The starting design is a 94-residue helical minibinder modelled against a type II secretion system protein from Campylobacter sp., possibly a single domain of it.

Target: VILGILASVAVPRLAGTKADAEESAAVANLRTLVSDLNTYYVATGDISGTTTWSEITNVPLNDATKKAGDDGVSLKVGGKECIDVKFVAEKAAEGTTAAVPAHIKFTKNGTNSSGGVCKKVLDSEPIKAYFASKVGSTDGAMPIGSNIKLER

Starting design: SHFFKYVMEQFLQKADQYGASDDIIDLGYDVIYAYEDNIVKPELSNKELKKKMYKFLDKAEKLLNGQEFPDESNKKEIKKMIKDTYKLIDEILN

The two are predicted to dock like this:
């Protein structure tokens, strides 16, 4: 049994797996989404309550008709919602609490992140880097407003 | 420790090339995760782990049976991979 199994897996594979393709696509899509949101925010100065995700980006999302100022959306991996994203408006300093710049927040999808191709992609180093990014005390966030450094 | 993952990933690459649905591929990764998680944090006996891994394969087999293929020989090859996975799990956990 093991010898027969080893013979079947010794055959060379020339193309990457579906999961490899999904990982590459997720990295490219996240990069583009952050860039598009940043470009839109810089150009308009705000994400209004009527702005839809489809006005901001052409990156495929589960429902780009949702209002970006109010609702998060999900980037799909392996045909399933995998990386939830939302825009978070800036928050002025309050008491001893420092100001928080506008940012995009990444959250692992609650249904799909524990298995399948989604989990494989989320465990990859490039995607983990997005979830390791910080804005203030918030993990899984990147600042929006492209030329503003948020580290102090 | 990585032998099972390597073999499974080769099977999943081939199954994807033969047209296995996204759900079947996802279940194949879930078999890998069940195995790898028990190596990291051994909470299940071999019998319990085998049962958990077989549960994912049972689901994959049911989905495969309901899937239409343009080339039925591809479906047969995926069925063979599922059978070989059952045998591999039985061999490594017995």
């Amino acid at each position: 049994v093991i010898l027969g199994i080893l013979a079947s897996v010794a055959v060379p594979r020339l193309a990457g797996t579906k999961a490899d393709a999904e990982e590459s696509a997720a990295v490219a899509n996240l990069r583009t989404l952050v860039s598009d949101l940043n470009t839109y925010y810089v150009a308009t100065g705000d994400i209004s309550g009527t702005t839809t995700w489809s006005e901001i980006t052409n990156v495929p999302l589960n429902d780009a008709t949702k209002k970006a100022g109010d609702d998060g959306v999900s980037l799909k991996v392996g045909g399933k919602e995998c990386i939830d994203v939302k825009f978070v408006a800036e928050k002025a300093a309050e008491g001893t609490t420092a100001a928080v710049p506008a940012h995009i927040k990444f959250t692992k999808n609650g249904t799909n992140s524990s298995g399948g191709v989604c989990k494989k992609v989320l465990d990859s180093e490039p995607i983990k880097a997005y979830f390791a990014s910080k804005v203030g005390s918030t993990d899984g966030a990147m600042p929006i407003g492209s030329n503003i450094k948020l580290e102090r | 420790s990585h032998f099972f993952k390597y073999v499974m990933e080769q099977f999943l690459q081939k199954a994807d090339q033969y047209g296995a649905s996204d759900d079947i591929i996802d279940l194949g990764y879930d078999v890998i995760y069940a195995y790898e998680d028990n190596i990291v944090k051994p909470e299940l006996s071999n019998k319990e782990l085998k049962k958990k891994m077989y549960k994912f394969l049972d689901k994959a087999e049911k989905l495969l049976n309901g899937q239409e293929f343009p080339d039925e020989s591809n479906k047969k090859e995926i069925k063979k991979m599922i059978k070989d996975t059952y045998k591999l799990i039985d061999e490594i956990l017995n």

Binder helix 1 follows the target's N-terminal stretch, with F3, Q10 and F11 against target I5, L6 and V9, and Q13 and D16 reaching target T17 and K18. On helix 2, D22 forms a salt bridge with target K18, D23 and D26 pair with target K80, and D26, Y29, D30 and Y33 meet the target segment from G115 to K120. Helix 4 rests against target V1, I2 and I5.

All structures and effects on binding are computed estimates, not measurements. Each mutant is built on and compared with the reference, the best design up to that point.

## Mutant 1: E91S

E91S is predicted to be unfavorable for binding. In the reference, E91 on helix 4 lies against target I2. Serine may be too short to keep that contact, but the mutant cannot be placed reliably on the target, so the cause is uncertain. The starting design remains the reference.

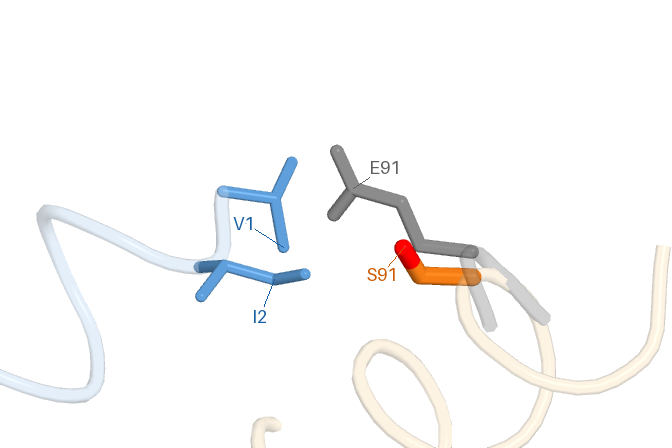
E91S near target V1 and I2, with the old side chain in gray, the new one in orange and target residues in blue. Here and below, any dashes link polar atoms that lie close in one sampled model; a bond that most other predictions lack is treated as absent in the text.

## Mutant 2: Y33N

With Y33N in place, the binder is expected to bind the target better. The helix 2 tyrosine contacts target G115, G116 and K119 and hydrogen-bonds to the backbone of G116 and K120. Asparagine keeps only the G116 hydrogen bond and the K119 contact. Elsewhere, binder E9 gains contact with target T17, and binder Y29 gains contact with target K18 and a hydrogen bond to the target A19 backbone. Binder F11 leaves target I5, and binder D22 loses its salt bridge to target K18.

A compact polar side chain may fit the exposed backbone of this glycine loop better, letting its neighbors settle. Y33N is carried forward.

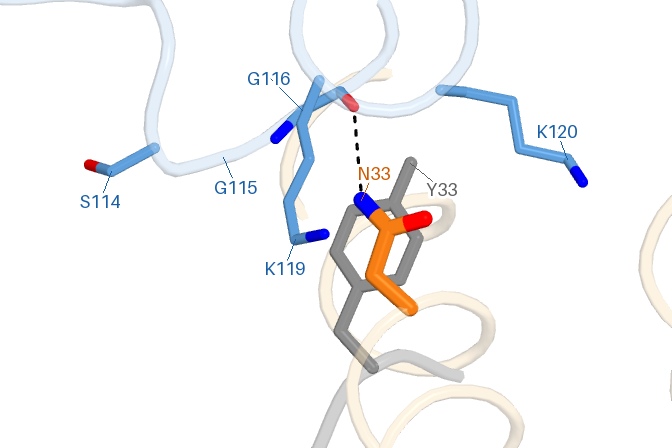
Y33N beside target G115, G116, K119 and K120.

## Mutant 3: F3L+D16E

Adding F3L+D16E is predicted to make binding weaker. On helix 1, F3 covers target I2 and L6, whereas the smaller leucine reaches only L6. Binder D16 lies against target K18 and forms a salt bridge with it, while glutamate only grazes it. Binder F11 regains target I5. Either mutation could account for the decline, and neither is kept.

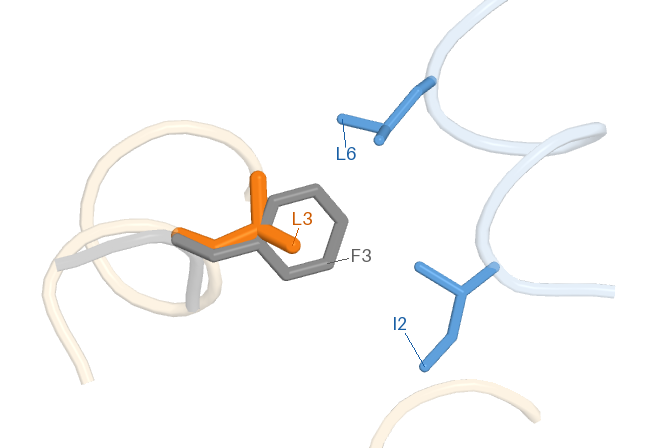
F3L beside target I2 and L6.

## Mutant 4: Q10L+D16E

The computed outcome of Q10L+D16E is a large loss of binding. Binder Q10 rests on target V9, whereas leucine only brushes target L14. Binder E16 does form the salt bridge to target K18, but the binder shifts: F3 leaves target L6, F11 leaves target V9, and K14 loses its hydrogen bond to the target S8 backbone. One preserved ion pair apparently cannot offset this loosening of helix 1. The reference is unchanged.

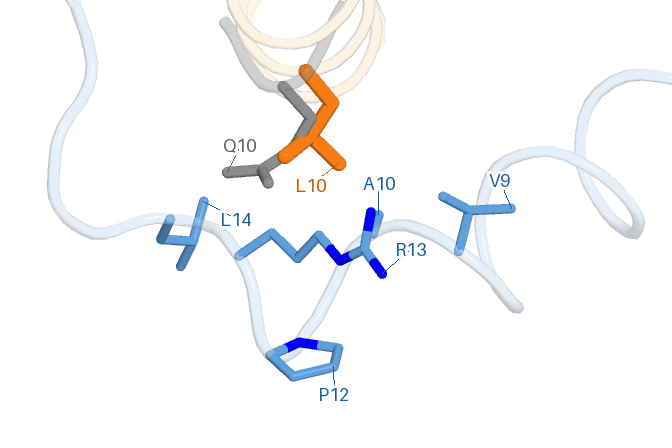
Q10L with target V9, P12, R13 and L14.

## Mutant 5: D16E

By the model's reckoning, D16E alone gives a far weaker binder than the reference. The aspartate pairs with target K18, and the glutamate mutant has no dependable placement. Since the charge is the same, the extra methylene probably puts the carboxylate in a less suitable position. D16E may thus contribute to both preceding losses, although the contacts do not explain why the loss is milder alongside F3L. D16 is retained.

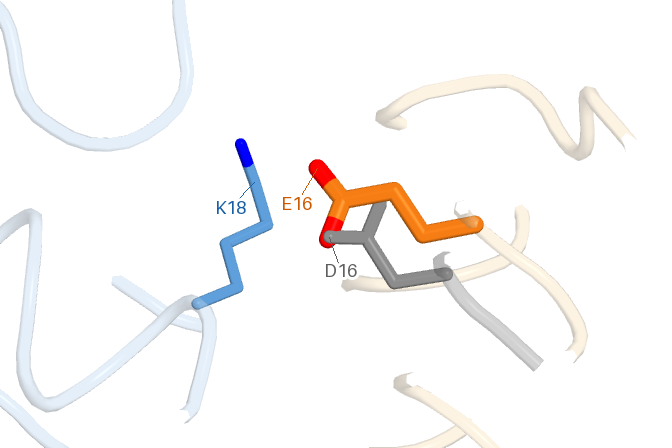
D16E beside target K18.

## Mutant 6: K14L+K87E

The predicted consequence of K14L+K87E is weakened binding. Binder K14 hydrogen-bonds to the backbone of target S8, which a leucine side chain cannot do, and the leucine finds no lasting contact. On helix 4, residue 87 touches target V1 with either charge, but binder E91 loses its own contact with V1. The two effects cannot be separated, and both mutations are dropped.

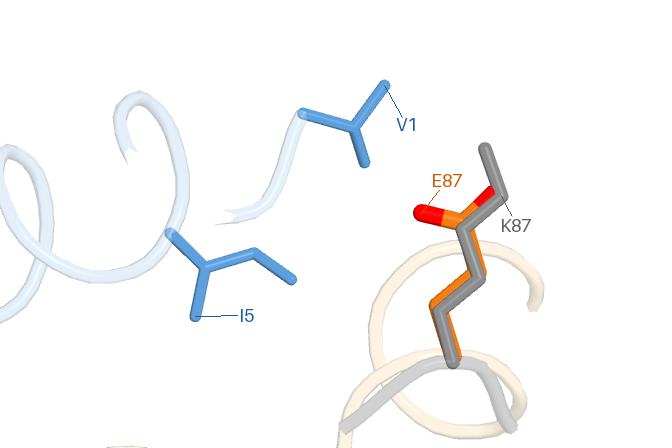
K87E beside target V1 and I5.

## Mutant 7: Q10L+D26Y

The modelled effect of Q10L+D26Y is strongly unfavorable. In the reference, binder Q10 touches target V9, while binder D26 pairs with target K80, lies against G116 and hydrogen-bonds to the V117 backbone. The mutant's position is unresolved. A bulky, neutral tyrosine would forfeit the salt bridge and could crowd the site, though Q10L may share responsibility. Neither is kept.

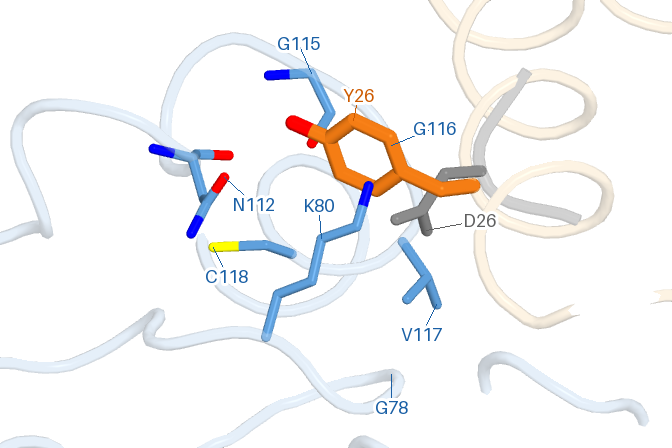
D26Y, with the mutant laid onto the earlier design's pose, near target K80, G115, G116 and V117.

## Mutant 8: T85I

With T85I in place, the binder is expected to bind less well. Neither threonine nor isoleucine at this helix 4 position keeps a contact with the target, and the one change at the interface is that binder F11 regains target I5. The contacts do not explain the loss. T85 stays.

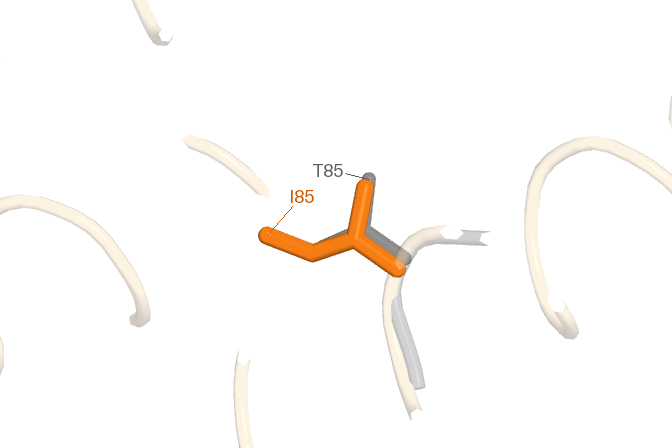
T85I, with no target residue close enough to be drawn.

## Mutant 9: E91Q

Adding E91Q is predicted to leave binding about the same. Binder E91 touches target V1 and I2, and glutamine keeps the I2 contact. Taken with the loss for serine, this suggests that reach matters more than charge beside these nonpolar residues. The reference keeps E91.

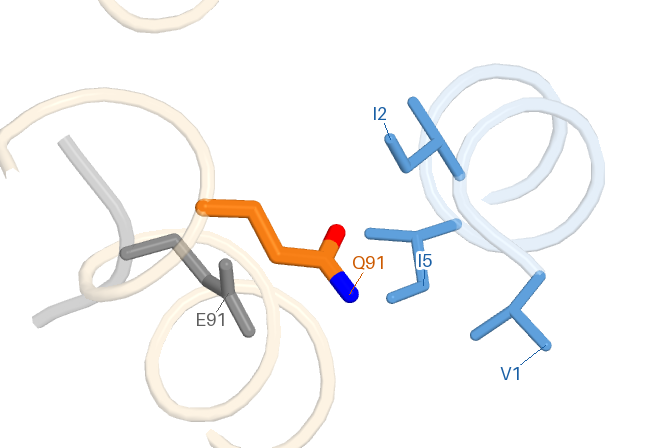
E91Q beside target V1, I2 and I5.

## Mutant 10: E9V+E91D

The computed outcome of E9V+E91D is a large loss of binding. In the reference, binder E9 lies against target T17, and binder E91 against target V1 and I2. Both replacements are shorter and may fail to reach these partners, but the modelled complex is too uncertain to confirm this or to single out either. The pair is discarded.

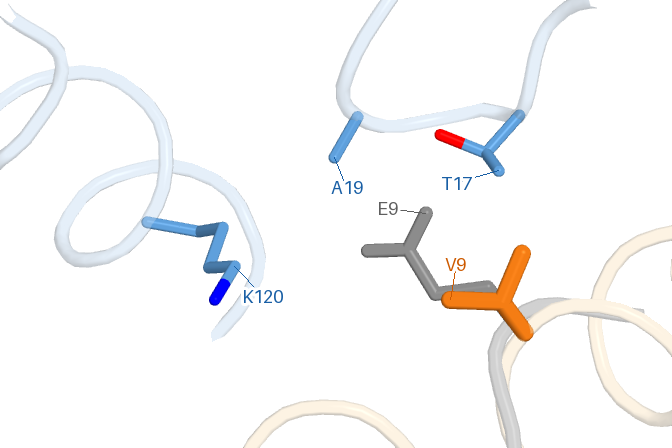
E9V near target T17, A19 and K120.

## Mutant 11: Y6F+D30Y

By the model's reckoning, Y6F+D30Y binds far more weakly than the reference. Binder Y6 only skims target V9 and V11, whereas binder D30 hydrogen-bonds to the target G116 backbone. No reliable arrangement emerges for the mutant. A large ring against the glycine loop seems likelier to disrupt the interface than removal of a hydroxyl at position 6, but neither change is tested alone. Neither is kept.

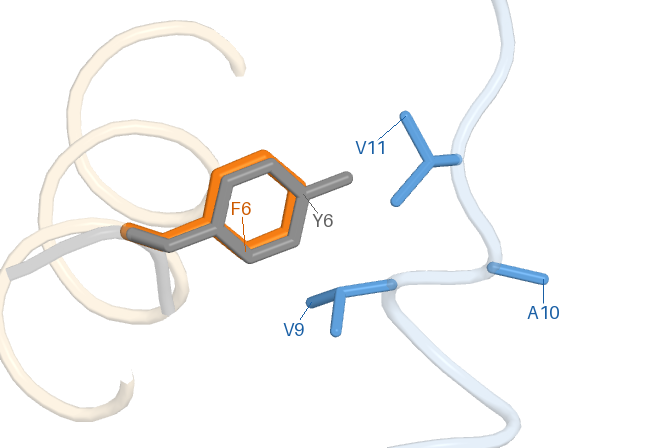
Y6F beside target V9, A10 and V11.

## Mutant 12: D84M

The predicted consequence of D84M is weakened binding. D84 on helix 4 touches target I5, while methionine makes no persistent contact. A more hydrophobic side chain therefore need not pack better against a nonpolar neighbor, and the lost contact may underlie the decline. D84 stays.

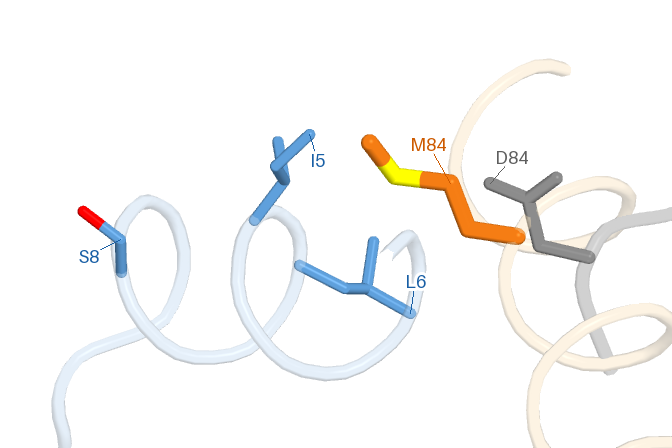
D84M near target I5, L6 and S8.

## Mutant 13: D26E

D26E is predicted to be strongly unfavorable for binding. The aspartate engages target K80, G116 and the V117 backbone at once, and with glutamate the binder has no well-defined position. As at binder position 16, keeping the charge is insufficient, presumably because the shorter side chain suits the spacing between the lysine and the backbone. D26 is retained.

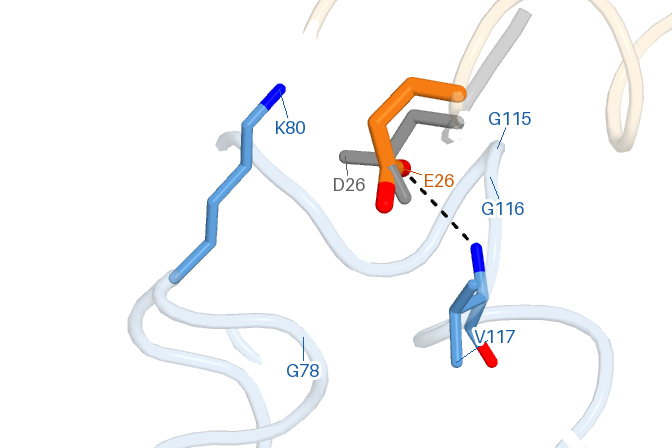
D26E among target K80, G115, G116 and V117.

## Mutant 14: E9K+D23V

With E9K+D23V in place, the binder is expected to bind much worse. In the reference, binder E9 contacts target T17, and binder D23 forms a salt bridge with target K80. Valine cannot make that bridge, and the new lysine adds positive charge facing a lysine-rich surface. Both explanations are tentative, since the mutant cannot be placed with confidence. The reference is unchanged.

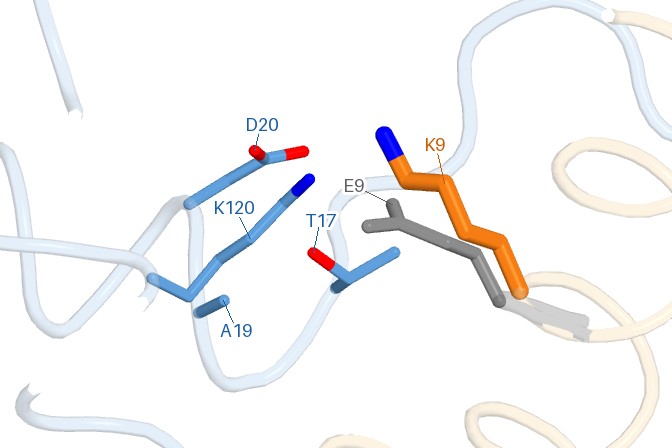
E9K near target T17, A19, D20 and K120.

## Mutant 15: K5L+Q10E

Adding K5L+Q10E is predicted to make binding much tighter. In the reference, binder K5 sits close to the like charge of target K120, and binder Q10 touches target V9. Neither new side chain holds a steady target contact. Binder I25 gains packing against target K18, while binder E91 loses target V1.

Relief of the lysine repulsion is a plausible cause, and both mutations make the binder more negative opposite a positive site. Their separate contributions are unknown. Both join Y33N in the new reference.

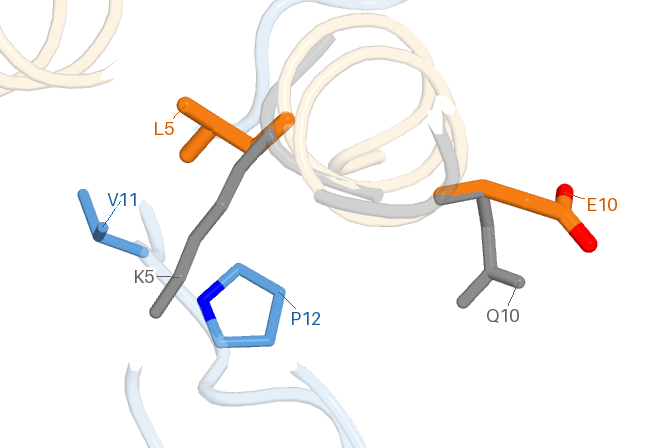
Q10E and K5L, with the old binder laid onto the new pose, near target V11 and P12.

## Mutant 16: N33Q

The computed outcome of N33Q is a loss of binding. Binder N33 hydrogen-bonds to the target G116 backbone and lies against K119, whereas glutamine makes only glancing contact with target K119 and D123. The binder shifts, and its D37 loses both a salt bridge to target K119 and an unfavorable approach to target D123. With tyrosine and glutamine both behind asparagine, the site appears to prefer a short polar side chain. N33 stays.

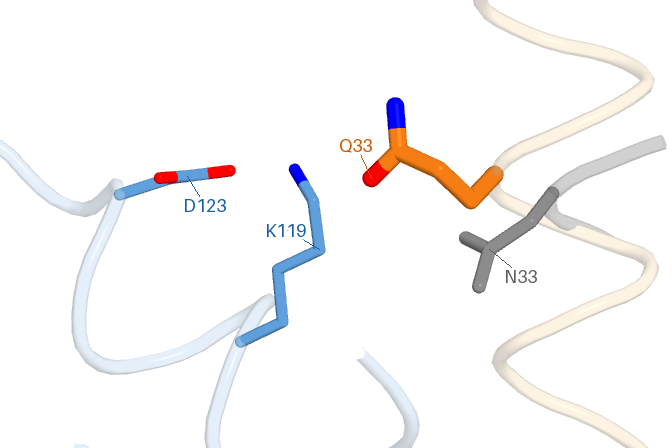
N33Q, with the old binder laid onto the new pose, beside target K119 and D123.

## Mutant 17: E36M

By the model's reckoning, E36M gives a far weaker binder than the reference. E36 on helix 2 forms a salt bridge with target K120, which uncharged methionine cannot replace. That loss is the likely cause, although the mutant's placement is too uncertain to show its contacts. E36 is retained.

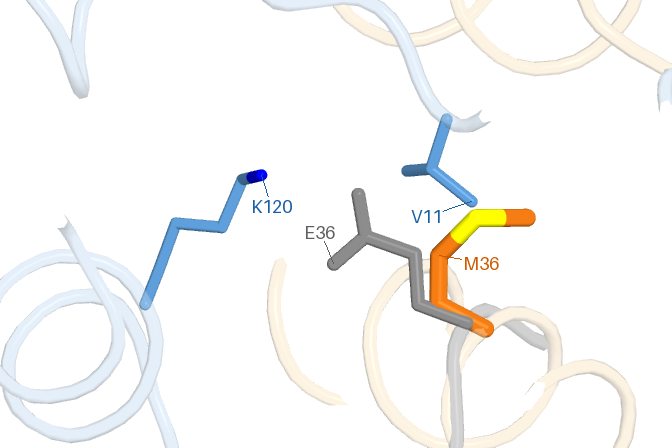
E36M, with the mutant laid onto the earlier design's pose, near target V11 and K120.

## Final design and target preferences

The best design overall is K5L+Q10E+Y33N. It is predicted to bind far better than the starting design, and its interface is modelled with confidence.

Final design: SHFFLYVMEEFLQKADQYGASDDIIDLGYDVINAYEDNIVKPELSNKELKKKMYKFLDKAEKLLNGQEFPDESNKKEIKKMIKDTYKLIDEILN

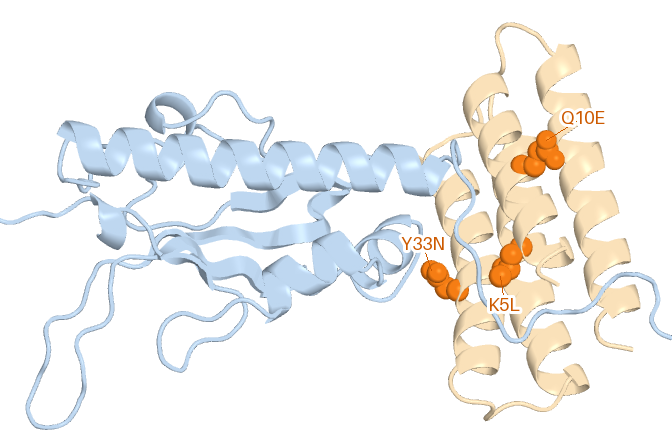
The final complex, with the target in pale blue, the binder in pale orange and side chains that differ from the start as orange spheres.

The predictions favor an acidic binder face matched to the target's lysines: D16 with target K18, D23 and D26 with target K80, E36 with target K120, and D37 with target K119. Helix 2 carries most of the interface. Its short polar residues D26, D30 and N33 hydrogen-bond to the target backbone at G116 and V117. The aromatic Y29 spans target K18, A19, G116, V117 and K120, while the nonpolar I25 and I32 lie against target K18 and K120, respectively; these three positions are untested by mutation.

Nearer the binder's N-terminus, H2 contacts target P12, Y6 and E9 contact target L14, E9 also meets target T17, and Q13 hydrogen-bonds to the target G16 backbone. Helix 4 is not among the final contacts, yet D84M, T85I and E91S each weaken predicted binding in earlier references, so it cannot be assumed free to vary.

The predictions favor leucine at binder position 5 together with glutamate at 10, leaving no lysine at 5 to face target K120. They disfavor replacing interface acids with hydrophobic or aromatic residues, most clearly at position 36, with evidence at 9, 23, 26 and 30 coming only from double mutants. They also disfavor lengthening D16, D26 or N33, where a single added methylene lowers predicted binding despite an unchanged functional group.